The target is a putative transcriptional regulator from Photobacterium, possibly just one domain of it.

Target sequence: MSEQSDSSINKFVDVYSKLSKHNLADLRAIYHQDIIFEDPAHRVVGWQNLDDYFNRLFKSVKECQFEIHETCFQQDTAYVQWTMTFSHPRLSGGKAREVKGCSCLKYRDGLVIYHRDYFDLGEMLYEGIPLVGGLIRRLKENL

Starting nanobody, numbered sequentially along the chain: EVQLVESGGGVVQPGGSLRLSCVASRIIVSDSNMAWYRQTPGNQRDWLATITSQGYLSYADSVKGRFTVSRDNAKNTVYLQMNSLRPEDTALYYCRDLYNNYWGQGTLVTVSS

Predicted complex (target, then binder):
């Protein structure tokens, strides 16, 4: 259970739980200027590039909401378990999709300097593409 | 150009308390992420505490529970309240604007019997 006096992870959770295309500027208060952000498809270096990345992402999706579950914080490293609900017009006909994931966060001077997301990229993208998604799901069923 | 001026340092006995002040000019402290650091001779500056623009607080483990960072927006000032001081807290204490990467000149704290 996280301590009430360690507001770094609480800040991350608060900002991401409320995140929308209308409040992306709030991310500036949680990330270090020299942030390195990674996910299965991208590596983004520096705050300006990360700000640009999030603005592009939220322009392309209709909805994007995070539900934060368990958190674990030890020394300068945090792990945050989440479920993201989003919709994109080119995936699953624009229907809402859920993806479960975990973020590894490294802190320096009370700010996130490294952020790596772990999630199933196939579940997020490829399984929602017409025809290709059907093939992927069929392959997964026969594993 | 941003200026940060620390004050409130001095000599105090172990177990004592001090409050450090950092007065800023040419920035608004509530629009930035502000932090406190300390340095002993021959060593790197060690981070102690951060207060973000949104008012969130974080602390290094070595000072958690003894030090409190706060600010007074009307005075454009950031504070570090230091309680239960120990000889190892003897250092030069710096205020830093993390957004613009400016440092103050420091204020000396000596904890000795």
């Amino acid at each position: 259970m996280s301590e009430q006096s360690d507001s770094s992870i609480n800040k991350f959770v608060d900002v991401y739980s409320k995140l929308s295309k209308h409040n992306l500027a709030d991310l500036r208060a949680i990330y270090h200027q020299d942030i390195i952000f990674e996910d299965p498809a991208h590596r983004v270096v520096g705050w300006q590039n990360l700000d640009d990345y999030f603005n592009r992402l939220f322009k392309s999706v209709k909805e994007c909401q995070f539900e934060i579950h368990e958190t674990c914080f030890q020394q300068d490293t945090a792990y945050v378990q989440w479920t993201m609900t989003f919709s994109h017009p080119r995936l699953s006909g624009g229907k809402a999709r859920e993806v479960k994931g975990c973020s590894c966060l490294k802190y320096r001077d009370g700010l996130v300097i490294y952020h790596r997301d772990y999630f199933d990229l196939g579940e997020m993208l490829y399984e929602g593409i017409p025809l290709v998604g059907g093939l992927i799901r069929r392959l997964k069923e026969n594993l | 150009e941003v200026q940060l001026v620390e004050s409130g340092g001095g000599v105090v006995q172990p177990g004592g308390s001090l409050r450090l002040s950092c007065v800023a000019s040419r920035i608004i402290v509530s629009d930035s992420n502000m932090a406190w650091y300390r340095q002993t001779p021959g060593n790197q500056r060690d981070w102690l505490a951060t207060i973000t623009s949104q008012g969130y607080l974080s602390y290094a483990d070595s000072v958690k529970g003894r030090f409190t960072v706060s600010r007074d927006n009307a005075k454009n000032t950031v504070y570090l309240q230091m309680n239960s001081l120990r000889p190892e807290d003897t250092a030069l204490y710096y205020c830093r604007d993390l957004y613009n990467n400016y440092w103050g000149q420091g204020t000396l704290v000596t904890v000795s019997s």

All structures and binding effects here are model predictions, and experiments might show something different.

## Variant 1: CDR2 and CDR3 together

The binder receives S58->F in CDR2 and L98->I in CDR3. The starting design cannot be placed reliably on the target, so the old contacts are unknown.

This variant is a better predicted binder and becomes the parent. F58 rests against target S8, K11 and G110, and I98 against target H32 and L111. Burying nonpolar surface probably helps, though neither edit can be credited alone.

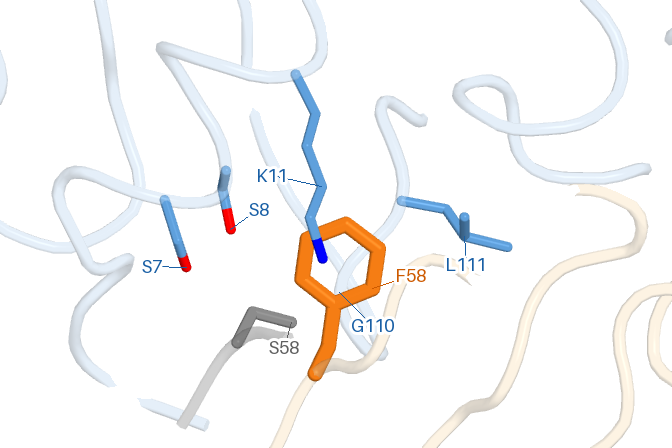
S58->F beside target S7, S8, K11, G110 and L111, with the old side chain gray, the new one orange and target residues blue. These views use one predicted model apiece and draw its polar contacts as dashes; the text goes by what most predictions agree on, which may be fewer bonds.

## Variant 2: Lysine at 57

L57->K alters a CDR2 residue that makes a backbone hydrogen bond to target K11.

The variant underperforms the parent in silico, and its placement becomes uncertain. A positive charge so near target K11 may be repelled.

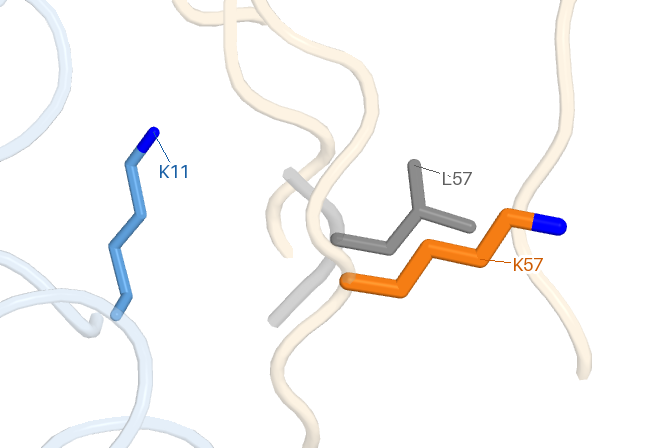
L57->K beside target K11.

## Variant 3: Two CDR2 rings

Y56->F comes with F58->S. In the parent, Y56 lies against target K11, V15 and A29 and hydrogen-bonds to D14, while binder F58 covers target S8, K11 and G110.

By the model, this variant is far less likely to bind. No dependable complex emerges. Losing the hydroxyl at 56, the ring at 58, or both could be responsible.

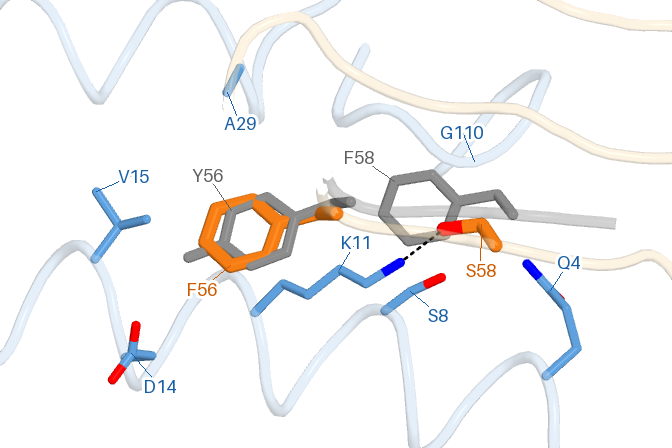
Y56->F and F58->S among target Q4, S8, K11, D14, V15, A29 and G110.

## Variant 4: Arginine at 56

Y56->R replaces the ring touching target K11, D14, V15 and A29 with a flexible, positive side chain.

The edit is expected to reduce affinity sharply, and the binding geometry is unresolved. Arginine could in principle pair with target D14, but it probably suits nonpolar V15 and A29 and positive K11 poorly.

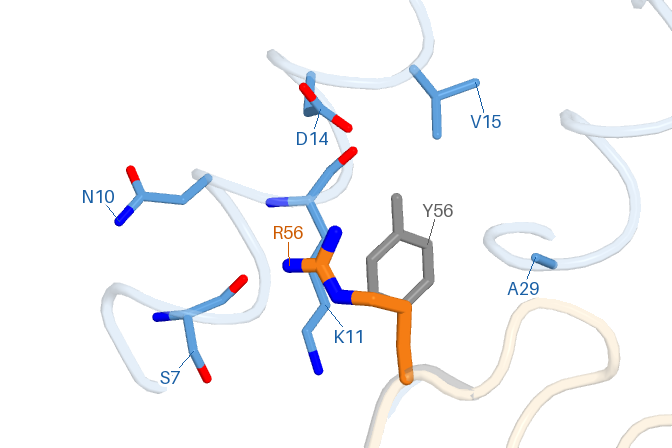
Y56->R laid onto the parent's pose, with target S7, N10, K11, D14, V15 and A29.

## Variant 5: Tryptophan at 56

Y56->W enlarges the ring lying on target K11, V15 and A29 and removes the hydroxyl available to D14.

This variant is far superior by the score and becomes the parent. W56 keeps the packing and adds target I30, while binder F58 now also reaches target S7. Broader hydrophobic coverage apparently outweighs the lost hydrogen bond to target D14.

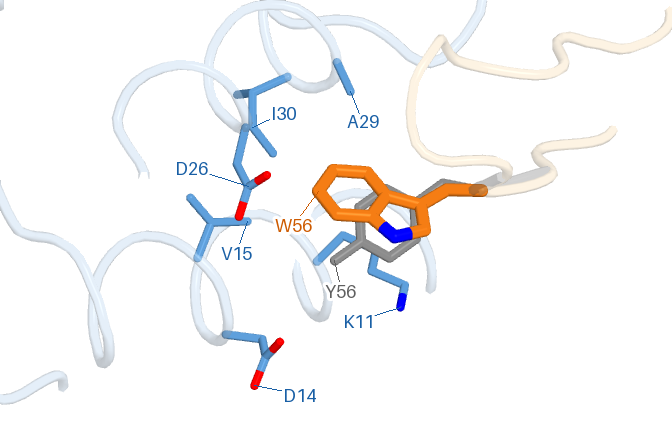
Y56->W with target K11, D14, V15, D26, A29 and I30.

## Variant 6: Valine at 52

T52->V swaps a hydroxyl for a methyl group in a CDR2 residue touching target A29.

The result is a much poorer predicted binder. V52 still meets target A29, but binder W56 loses target I30. The hydroxyl may help shape the loop that positions the tryptophan, so even a similarly sized substitute could disturb a neighbour.

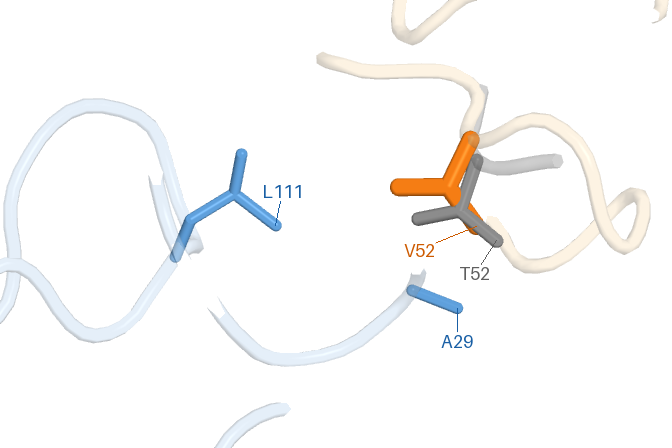
T52->V near target A29 and L111.

## Variant 7: Two glutamines

T50->Q and L57->Q both fall in CDR2. Binder T50 hydrogen-bonds to the backbone of target D109, whereas L57 now only grazes target S7.

The pair underperforms badly in silico, leaving no clear binding mode. Glutamine may be too long to reproduce threonine's close-range bond, although the edit at 57 could contribute.

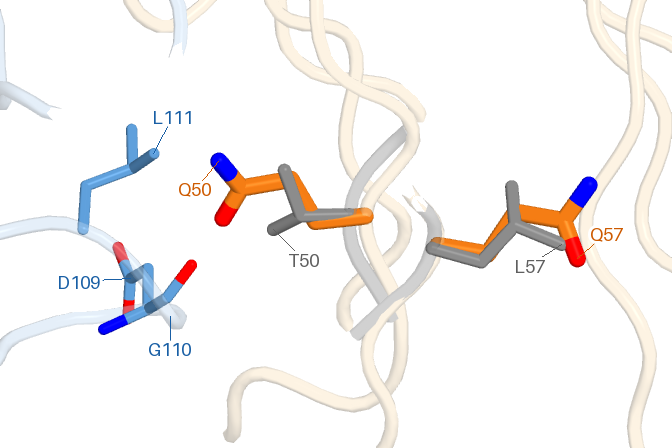
T50->Q and L57->Q laid onto the parent's pose, with target D109, G110 and L111.

## Variant 8: Positions 56 and 59

W56->F shrinks the ring covering target K11, V15, A29 and I30. Alongside it, Y59->N changes a CDR2 residue that brushes target Q4.

Together they are expected to reduce affinity greatly. F56 misses target I30 but keeps the other partners, and N59 forms a backbone hydrogen bond to target Q4. The smaller ring is a plausible cause, given variant 5, but it is not tested alone.

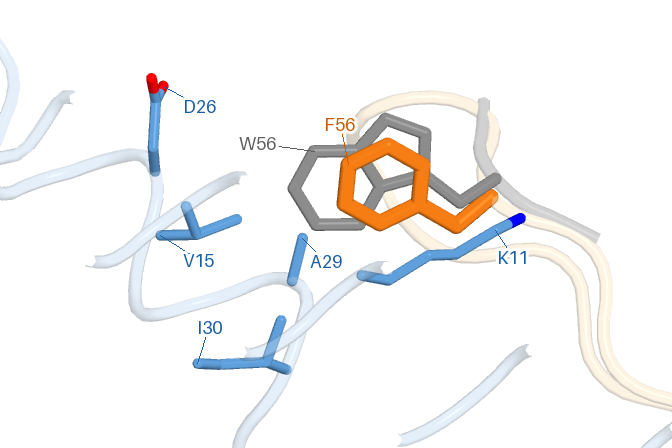
W56->F with target K11, V15, D26, A29 and I30.

## Variant 9: Positions 32 and 50

S32->I in CDR1 accompanies T50->G. Binder S32 lightly contacts target R28, and T50 bonds to the backbone of target D109.

By the score, the variant is far inferior to the parent. It cannot be positioned with confidence. Glycine removes the bonding hydroxyl and loosens the backbone, while isoleucine may crowd target R28; either could matter.

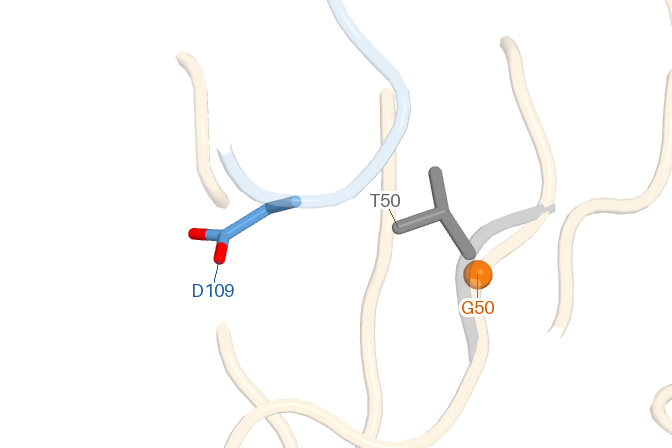
T50->G laid onto the parent's pose, beside target D109.

## Variant 10: Lysine at 99

Y99->K replaces a CDR3 ring that leans on the target's R28 and W47.

Binding becomes much less likely, by the model, and no reliable arrangement is found. Repulsion between the new lysine and target R28 is a reasonable explanation.

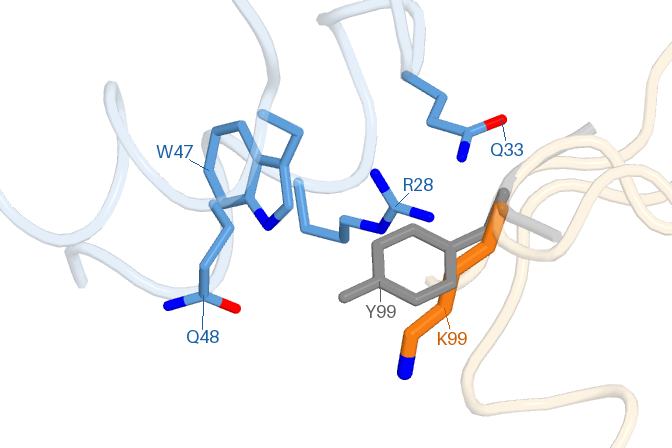
Y99->K near target R28, Q33, W47 and Q48.

## Variant 11: Positions 59 and 98

Y59->F removes a hydroxyl from a residue skimming target Q4. I98->K puts a charge where isoleucine sits against target H32 and L111.

This is a far poorer predicted binder, with no settled placement. The cost of burying lysine against target L111 seems the likelier cause, though the edits are not separated.

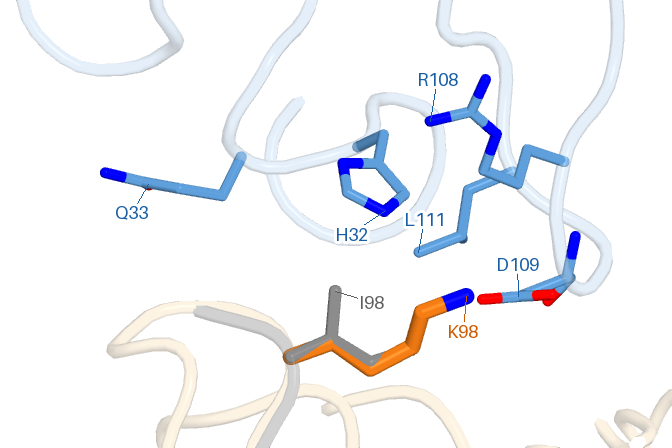
I98->K laid onto the parent's pose, with target H32, Q33, R108, D109 and L111.

## Variant 12: Tryptophan at 59

Y59->W enlarges a side chain that has only glancing contact with target Q4.

Predicted binding is essentially unchanged, and the parent stays. W59 just reaches target S5, while packing is lost between binder K64 and target E3, and between binder Y99 and target W47. Position 59 seems too peripheral to reward a larger ring.

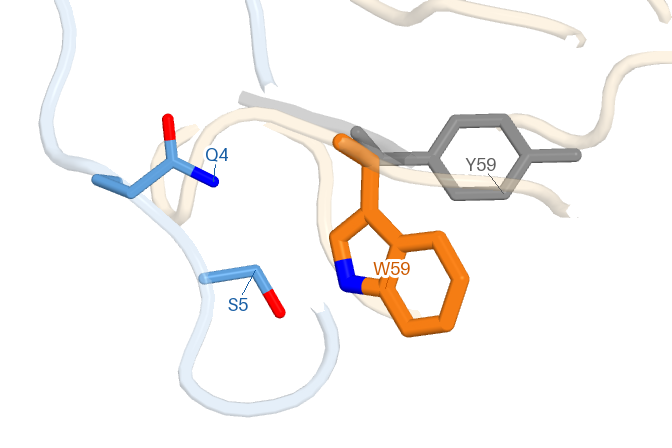
Y59->W beside target Q4 and S5.

## Variant 13: Positions 58 and 98

F58->N replaces the ring on target S7, S8, K11 and G110. I98->L restores the starting residue where isoleucine touches target H32 and L111.

The variant is inferior by the score. N58 keeps only target G110, hydrogen-bonding to its backbone, and L98 keeps only target L111. In the binder's framework, W47 gains a hydrogen bond to the backbone of target D109, and K64 meets target Q4. These additions apparently do not repay the lost packing.

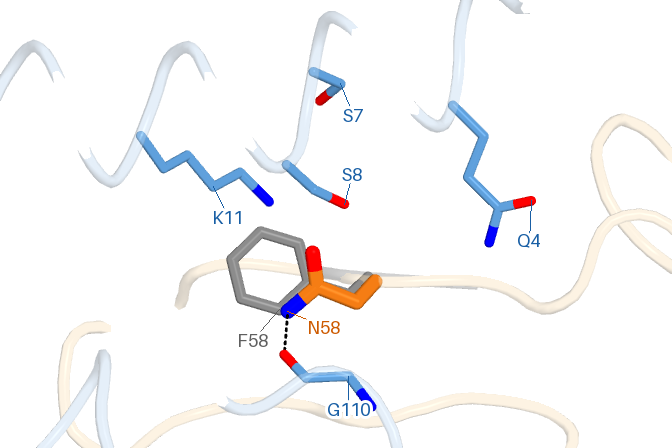
F58->N with target Q4, S7, S8, K11 and G110.

## Variant 14: Positions 59 and 99

Y59->N is paired with Y99->D. The first tyrosine brushes target Q4, and the second lies against target R28 and W47.

The edits are expected to reduce affinity. N59 grazes target E3, and D99 forms a salt bridge with target R28 but leaves target W47. Binder D31 also loses its backbone hydrogen bond to R28, so the new charge pair may come at a neighbour's expense. The share due to N59 is unknown.

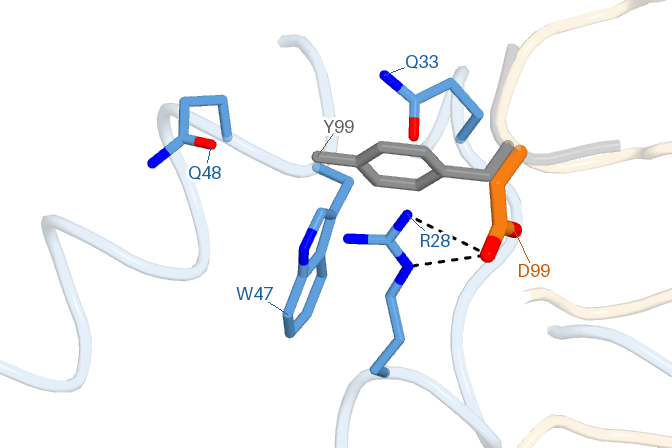
Y99->D near target R28, Q33, W47 and Q48.

## Variant 15: Valine at 58

F58->V puts a small, branched hydrophobic residue in place of the ring spanning target S7, S8, K11 and G110.

In silico, it underperforms the parent by a wide margin. V58 touches target Q4 and G110 but loses S7, S8 and K11 on the helix. This single edit suggests that hydrophobicity is insufficient without the ring's reach.

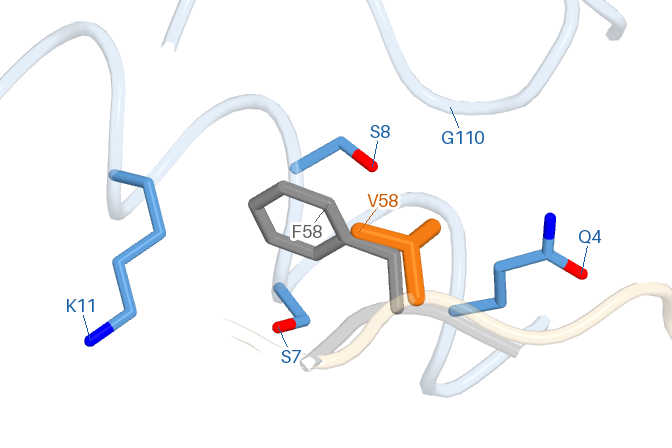
F58->V with target Q4, S7, S8, K11 and G110.

## Variant 16: Tyrosine at 50

T50->Y keeps a hydroxyl at the position bonded to the backbone of target D109, but mounts it on a ring.

The model finds this variant far less likely to bind and gives no trustworthy complex. Tyrosine probably overfills the space and carries its hydroxyl past the partner.

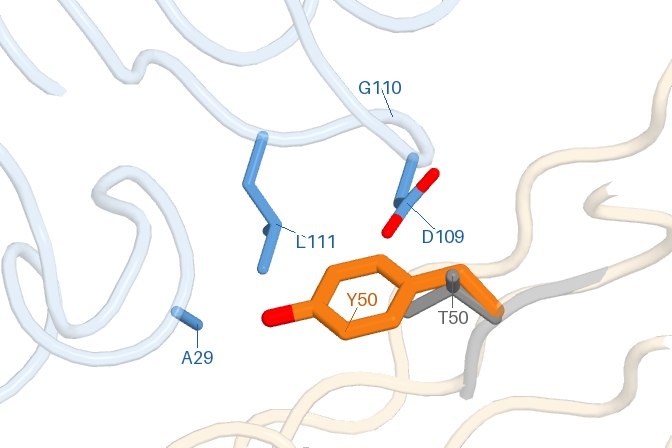
T50->Y laid onto the parent's pose, with target A29, D109, G110 and L111.

## Variant 17: Positions 57 and 99

L57->A trims a residue that hardly reaches target S7, and Y99->S removes the ring resting on target R28 and W47.

The pair is expected to enhance affinity, and both edits are kept. A57 has no persistent target contact, while S99 makes a backbone hydrogen bond to target Q33. A small, neutral residue may let CDR3 settle closer, but trimming a little-used leucine could also help.

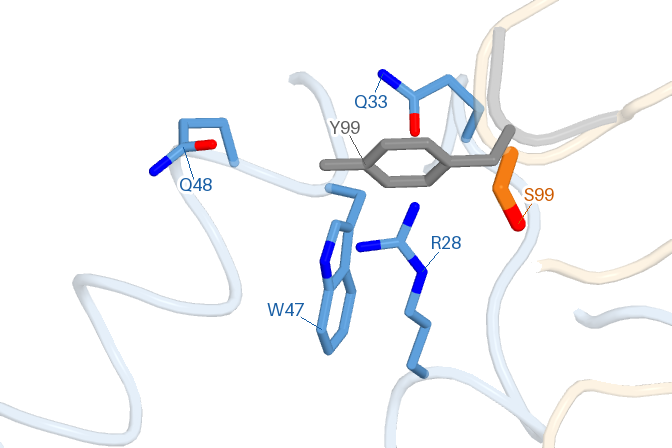
Y99->S near target R28, Q33, W47 and Q48.

## What this target wants

Variant 17 is the best design overall, carrying Y56->W, L57->A, S58->F, L98->I and Y99->S. It is a far better predicted binder than the start, with a confidently modelled interface.

Final sequence: EVQLVESGGGVVQPGGSLRLSCVASRIIVSDSNMAWYRQTPGNQRDWLATITSQGWAFYADSVKGRFTVSRDNAKNTVYLQMNSLRPEDTALYYCRDISNNYWGQGTLVTVSS

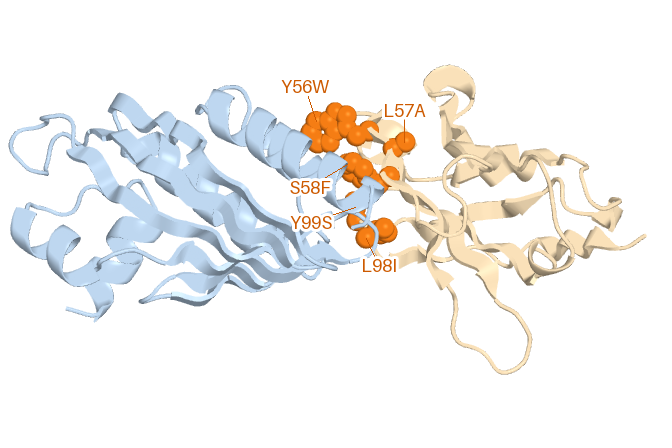
The final complex, with the target pale blue, the binder pale orange and side chains that differ from the start as orange spheres.

The predictions favor two large aromatics in CDR2: tryptophan at 56 across target K11, V15, A29 and I30, and phenylalanine at 58 across target S7, S8, K11 and G110. They also favor keeping threonine at 50, bonded to the backbone of target D109, and at 52, against target A29. In CDR3 they lean toward isoleucine at 98, on target H32 and L111, and serine at 99, by target Q33, though both preferences rest on paired edits. Binder positions 57 and 59 contribute little direct contact.

Unedited binder residues complete the modelled interface, so their importance is untested. Y37, W47 and R96 gather around target D109, with R96 forming a salt bridge. Binder D31 and N33 hydrogen-bond to target R28, binder Q54 touches target A29, and binder K64 pairs with target E3.

The predictions disfavor positive charge at binder positions 56, 57 and 99, near target K11 and R28, and probably at 98. They also argue against shrinking either aromatic anchor, resizing T50, removing the hydroxyl of T52, or trading the anchors' packing for an extra hydrogen bond.